The starting design is a helical minibinder of 94 residues, set against a NucA/NucB deoxyribonuclease domain-containing protein from Actinoplanes.

Target sequence: MECVIPDYEPPWDVNATNRPTFIRHMQSAEASGLRGFYPGGTPLTRLTDAGLRDQNGNTACPDRVNWPRPPGHSCDEYPFRSTHQGAFTGGGSGRTFDWCQITALPTGITGPNGYSSCMILAGENSSAGGLLNSFYINNRVIENDAFYTWVE

Starting binder: DKELREHFNKLLDIAEALEKISSPEEIKDELQAALISISLIAIIYPLNFNLSEEERETIRSFKRKILQYYKEEDFKSARKTLKELIKFLKKILQ

Co-folded model of the target and the binder:
Amino acid sequence: MECVIPDYEPPWDVNATNRPTFIRHMQSAEASGLRGFYPGGTPLTRLTDAGLRDQNGNTACPDRVNWPRPPGHSCDEYPFRSTHQGAFTGGGSGRTFDWCQITALPTGITGPNGYSSCMILAGENSSAGGLLNSFYINNRVIENDAFYTWVE
Amino acid sequence: DKELREHFNKLLDIAEALEKISSPEEIKDELQAALISISLIAIIYPLNFNLSEEERETIRSFKRKILQYYKEEDFKSARKTLKELIKFLKKILQ
């Protein structure tokens, strides 16, 4: 039986070198009041259910018919779909930011409730998703485990 | 860049607030806000200006120090380090 460290809340330590638009979105979201920022903030909690993760993703980032993606871009959400704080399971309203705007969402929103969506570079979005999954595996972040984000 | 200036101005406001507040929880809230703004400056600034690797490492070093002082609750050192970072940023931002 593999040992889980349930009282350890590791930060996901991610740098911006290869994924600046992804990190800019994450930090913009946290600056607007959304949770997860290390240190001292309220942590995110891991959501493993595939159906609920899909609902989180579809809520924050509706399909391309409804929200066309600019060339080379994909829709990114924060908090991550793989957390209970994602758009569907966490609830609340969506927001976006001037630099990554989505016409259907307001800018200038602050507060801890809700989520944000951004059109960011697709390669950065895919890269960050892979790193997040590796973080979950390497640190044994299982259902309901708390974790934070940290930008190097 | 408008966003860059906004975050720099937030750092100035935080530095001023830290001179007046004494509650550890209020100080921690301000330092957390500072760390987020520092991160955004470090991301946005290279998009608009060429930063040397030395300048990038200097910003990262300040951020690590502020984080460590936050964790140690050494708020005098955290405040001093934030002021030093603001002086550095003034030089490179004009």

Nothing here has been measured in the lab: the structures and all outcomes are computed predictions.

The binder's second helix lies along a target helix, with Ile43 and Ile44 against target Arg24, Leu40 against Gln27 and Ser28, and Ser39 hydrogen bonded to Gln27. Binder Gln32, Leu35 and Ile36 gather around Phe37 in the adjoining target loop. From the third helix, Leu67 rests on target Tyr38, Pro39 and Trp150, while Lys63 and Arg64 engage the target's C-terminal end. The first helix ties Glu3 to target Arg24 by a salt bridge. Each trial is made on the best design so far, which I call the parent.

The first trial puts valine in place of Leu40, and predicted affinity is much lower. The leucine lies against target Gln27 and Ser28, whereas the variant cannot be placed on the target with any confidence. The shorter, branched side chain may fill that space poorly in this setting, but there is no reliable structure to check. Leu40 stays.

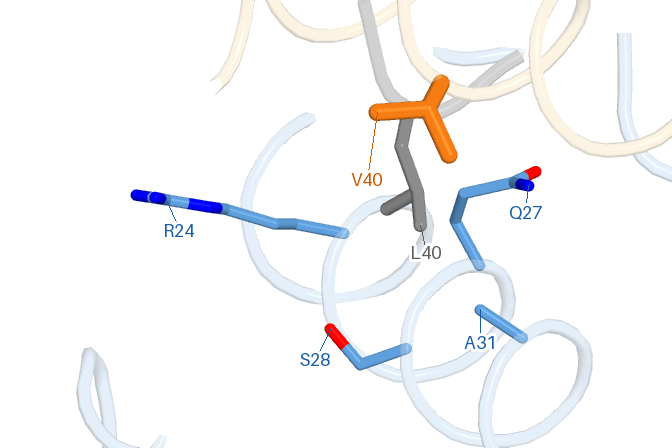
Valine in place of binder Leu40 near target Arg24, Gln27, Ser28 and Ala31, with the old side chain gray, the new one orange and target residues blue. Each close-up shows one of several predicted models, with close polar atoms joined by dashes; the text counts only contacts that most of the models share.

Histidine in place of Pro46, in the second helix, is predicted to boost binding. Neither residue makes a consistent contact with the target, so the interface offers no explanation. Proline lacks the amide hydrogen needed for regular helical bonding, and replacing it may steady the helix. His46 is carried forward.

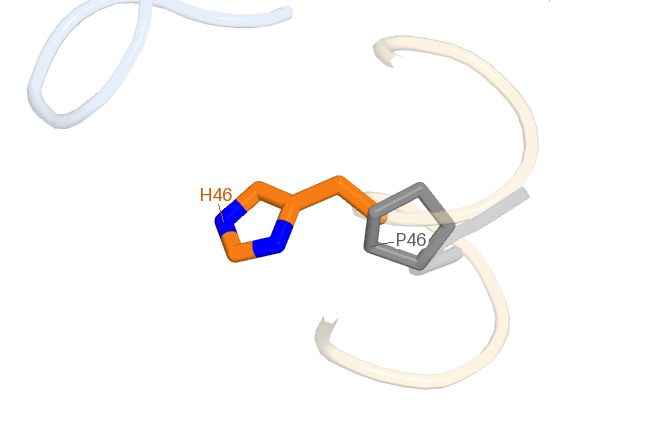
Histidine in place of binder Pro46, with no target residue near enough to be drawn.

Next come arginine in place of Ile36 and glycine in place of Ser39, and predicted affinity is higher. Ile36 touches target Glu30, Ala31 and Phe37 in the parent; the arginine keeps Ala31 and Phe37, as its long aliphatic stem allows. Gly39 only grazes target Gln27, where the serine rested. Binder Gln32 leaves Phe37, while at the binder's N-terminus Asp1 pairs with target Arg24, Lys2 pairs with Asp98, and Glu3 hydrogen bonds to Ser28. The binder may have settled a little differently, but I cannot divide the credit between the edits. Both are kept.

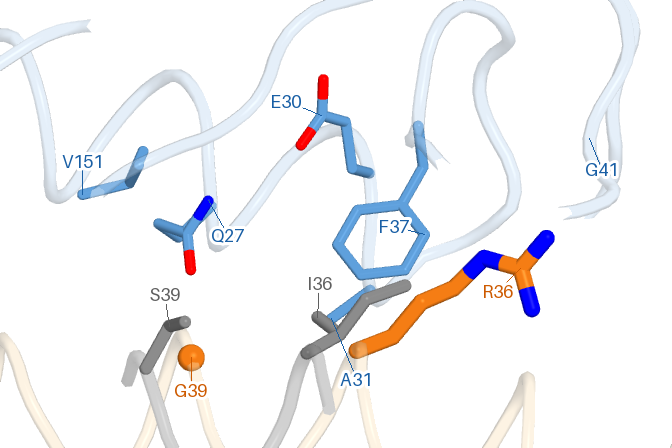
Arginine in place of binder Ile36 and glycine in place of Ser39, with target Gln27, Glu30, Ala31, Phe37, Gly41 and Val151.

Serine in place of Gln32 is predicted to boost binding. The glutamine leans on target Gly40, whereas the serine hydrogen bonds to the backbone of Pro39. A short polar side chain plausibly suits this glycine-rich loop, where much of what is on offer is backbone. The gain comes even though binder Arg36 and Leu40 lose touch with target Ala31, and Leu40 loses a backbone hydrogen bond to Gln27. Ser32 joins the parent.

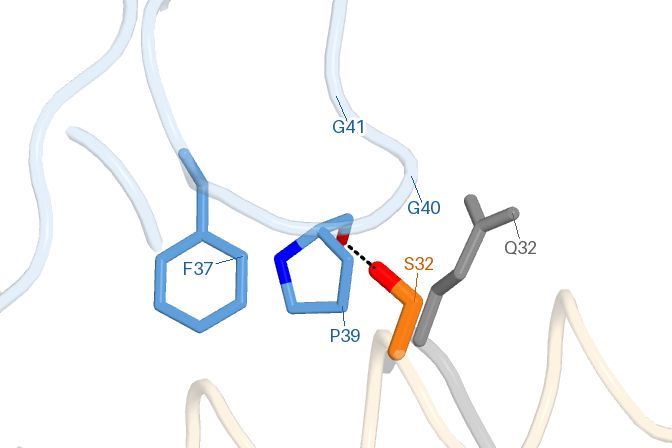
Serine in place of binder Gln32, beside target Phe37, Pro39, Gly40 and Gly41.

With lysine in place of Arg60, in the third helix, predicted affinity is essentially unchanged. Both long, positive side chains lie against target Glu152, so arginine's guanidinium group seems to add nothing special. The parent keeps Arg60.

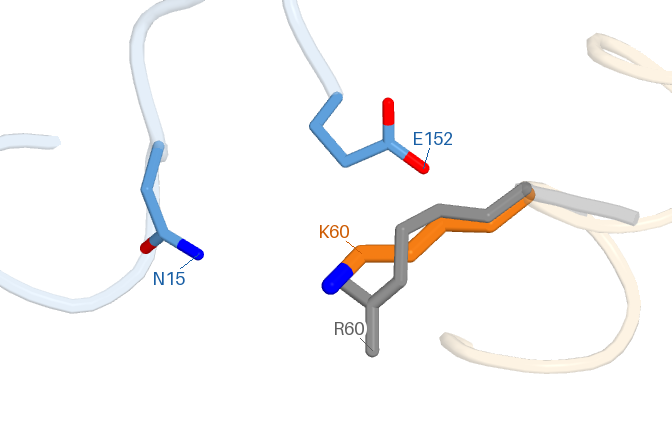
Lysine in place of binder Arg60, near target Asn15 and Glu152.

Tyrosine in place of Leu40 is predicted to diminish binding sharply. It keeps the leucine's contact with target Ser28 but not with Gln27, which instead takes a backbone hydrogen bond from binder Gly39. The links from Lys2 to target Asp98 and from Glu3 to Ser28 disappear, and Glu3 ends up near the like-charged Asp98. I suspect the ring is too bulky and shifts the first helix. The edit is dropped.

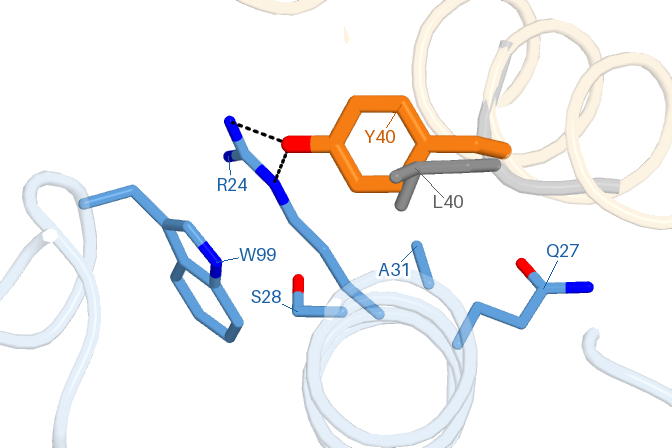
Tyrosine in place of binder Leu40, among target Arg24, Gln27, Ser28, Ala31 and Trp99.

Valine in place of Leu67 leaves predicted affinity about where it was. The smaller side chain no longer reaches target Tyr38 but still meets Pro39 and Trp150, and binder Arg36 regains Ala31. The Tyr38 contact looks dispensable, though without a gain Leu67 remains.

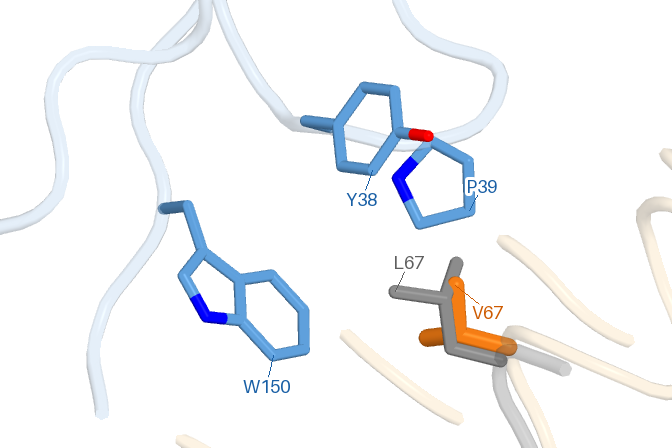
Valine in place of binder Leu67, facing target Tyr38, Pro39 and Trp150.

For aspartate in place of Arg36, predicted affinity is far lower. The arginine lies on target Phe37, and the variant yields no dependable binding arrangement. Aspartate has little hydrocarbon to offer an aromatic ring and would bring negative charge toward target Glu30; either could be responsible. Arg36 is retained.

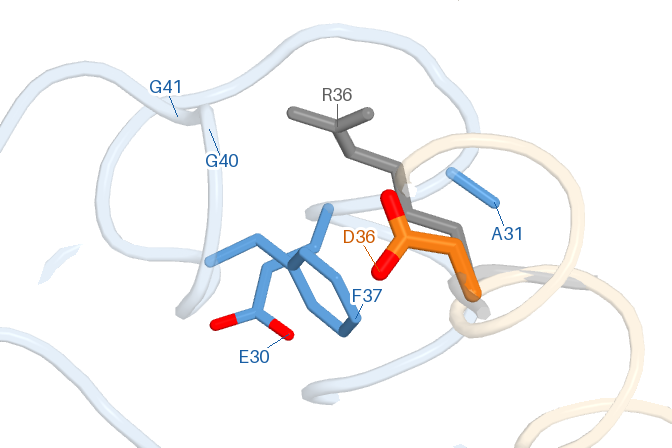
Aspartate in place of binder Arg36, overlaid on the parent's pose, with target Glu30, Ala31, Phe37, Gly40 and Gly41.

Alanine in place of Leu67 makes no appreciable difference to predicted binding. Like valine, it gives up target Tyr38 and keeps Pro39 and Trp150, while binder His7 and Arg36 pick up Ala31. This hydrophobic patch apparently does not demand a large side chain here. The parent is unchanged.

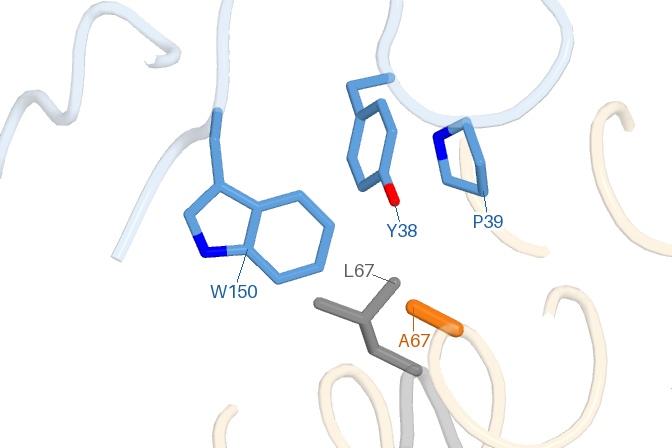
Alanine in place of binder Leu67, facing target Tyr38, Pro39 and Trp150.

Tyrosine in place of Leu40, together with threonine in place of Arg60, is predicted to diminish binding greatly. Locally little changes: Tyr40 touches target Gln27 and Ser28, and Thr60 still meets Glu152. But binder Asp1, Lys2 and Glu3 lose their links to target Arg24, Asp98 and Ser28, respectively. Tyrosine alone caused a similar loss, so it is the likelier cause, and the threonine's effect remains unknown. Neither is kept.

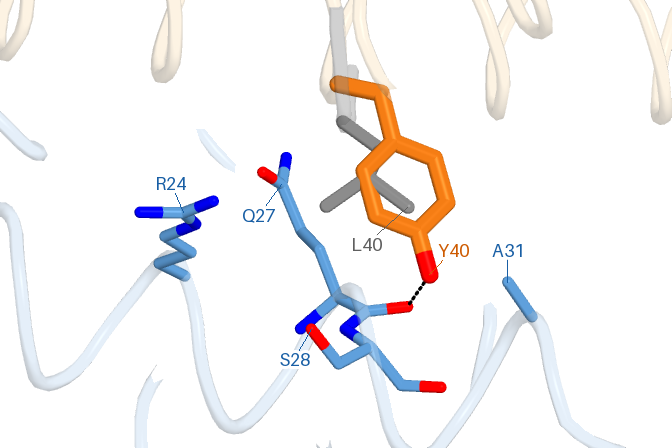
Tyrosine in place of binder Leu40, with target Arg24, Gln27, Ser28 and Ala31.

With glycine in place of Arg36 and arginine in place of Asn48, predicted affinity is much lower. Gly36 gives up target Phe37 and merely brushes Gln27 and Glu30. Asn48 had no regular partner, but Arg48 brings positive charge close to target Arg24. The same N-terminal links vanish, and new contacts from binder Leu35 to target Trp150 and from Ile43 to Gln27 do not compensate. Lost packing, a more flexible helix and charge repulsion could all contribute. Both edits are discarded.

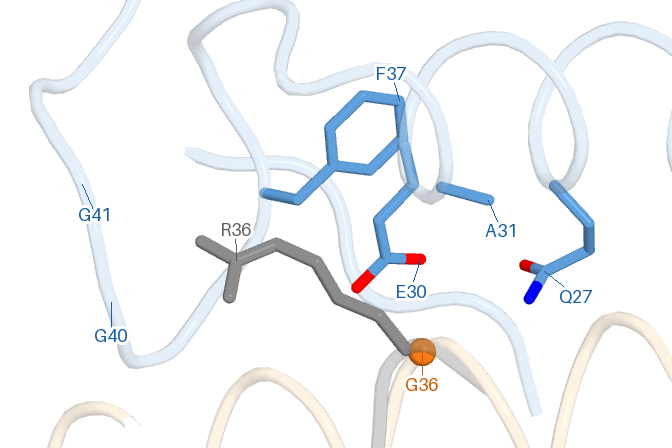
Glycine in place of binder Arg36, near target Gln27, Glu30, Ala31, Phe37, Gly40 and Gly41.

Glutamate in place of Leu47 is predicted to diminish binding steeply. In the parent, the leucine rests on target Pro20 and Arg24. The glutamate trades that packing for a salt bridge to Arg24, and binder Lys2 loses target Asp98. Arg24 already has acidic partners in binder Asp1 and Glu3, so another is probably worth less than the nonpolar cover. Leu47 stays.

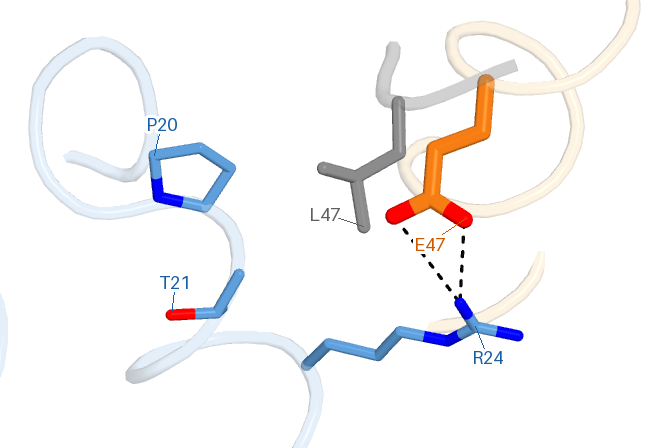
Glutamate in place of binder Leu47, beside target Pro20, Thr21 and Arg24.

The next trial combines valine in place of Leu40 with glutamate in place of Leu51, and predicted affinity is higher. Val40 keeps target Gln27 and lets go of Ser28, while binder Arg36 gains a hydrogen bond to the backbone of target Glu30 and contact with Ala31. Position 51, in a loop, has no lasting target contact with either residue. Valine was very costly in the starting design, so its effect seems to depend on context, whether the intervening edits or Glu51. Neither edit can be credited alone, and both go forward.

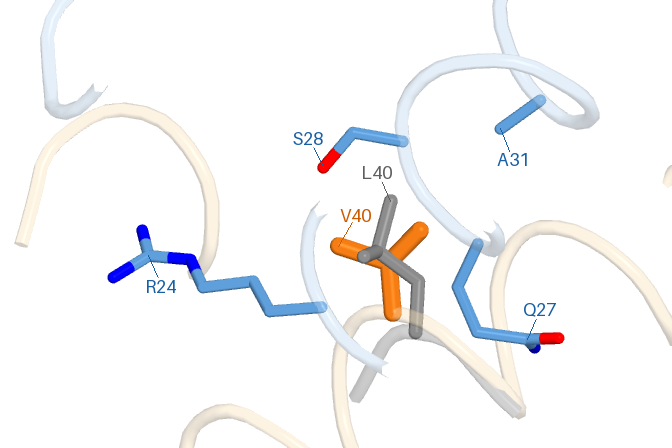
Valine in place of binder Leu40, with target Arg24, Gln27, Ser28 and Ala31.

Lysine in place of Val40 leaves predicted affinity far lower. The valine sits against target Gln27, while the lysine variant has no convincing placement. A long, charged side chain is presumably hard to fit between the helices, especially near target Arg24. Val40 remains.

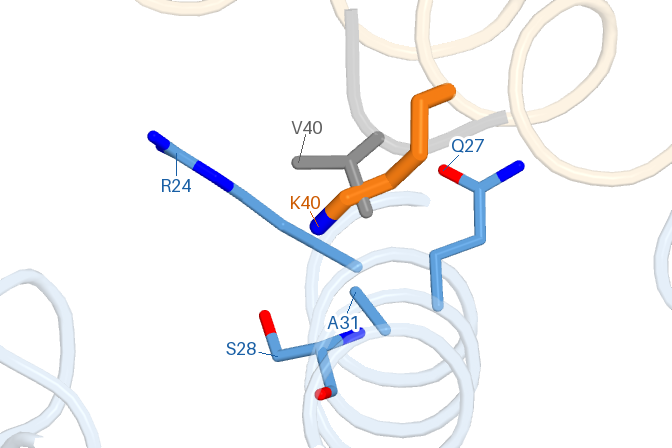
Lysine in place of binder Val40, near target Arg24, Gln27, Ser28 and Ala31.

With arginine in place of Lys2 and phenylalanine in place of Tyr70, predicted binding is much the same. Arg2 preserves the salt bridge to target Asp98, Phe70 preserves the contact with Pro39, and binder Ser32 adds a touch on Gly40. The charge and the ring both survive, which probably explains the tolerance. Neither edit is adopted.

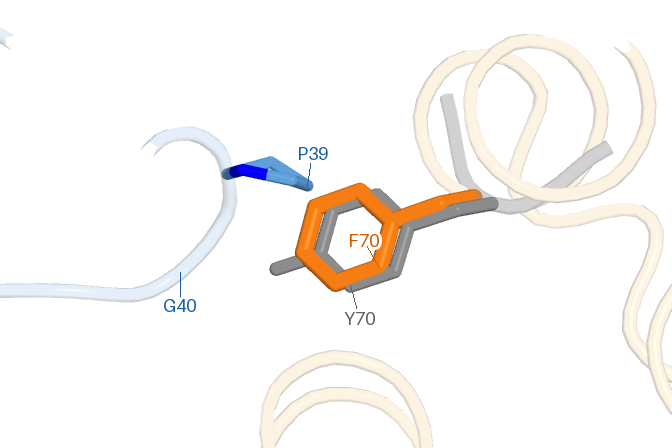
Phenylalanine in place of binder Tyr70, beside target Pro39 and Gly40.

The best design overall carries Ser32, Arg36, Gly39, Val40, His46 and Glu51. Its interface is modelled with confidence, and its predicted affinity is far higher than that of the start.

Final binder: DKELREHFNKLLDIAEALEKISSPEEIKDELSAALRSIGVIAIIYHLNFNESEEERETIRSFKRKILQYYKEEDFKSARKTLKELIKFLKKILQ

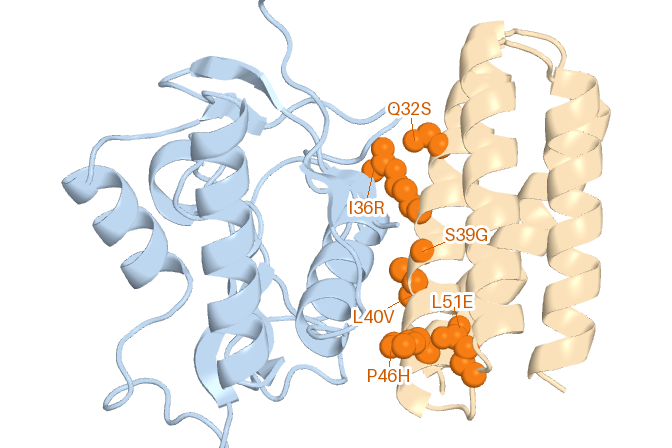
The whole final complex, with the target pale blue, the binder pale orange and side chains that differ from the start as orange spheres.

For this target, the predictions favor a binder whose second helix fits closely along the target helix and its adjoining loop. They favor nonpolar Leu47, alongside Ile43 and Ile44, over the patch around target Pro20 and Arg24, and a compact aliphatic residue at binder position 40, with leucine or valine preferred according to context. Position 36 does well with a side chain long enough to cover target Phe37, such as arginine, here in company with Gly39. Serine at 32 suits the backbone of target Pro39, and histidine is preferred to proline at 46.

The better designs also link the binder's N-terminus to target Arg24, Ser28 and Asp98, using acidic residues at 1 and 3 and a basic one at 2. The third helix is more forgiving where tested, accepting arginine or lysine at 60, leucine, valine or alanine at 67, and apparently either aromatic ring at 70. The predictions argue against tyrosine or lysine at 40, aspartate at 36, glycine at 36 combined with arginine at 48, and exchanging Leu47's packing for a salt bridge.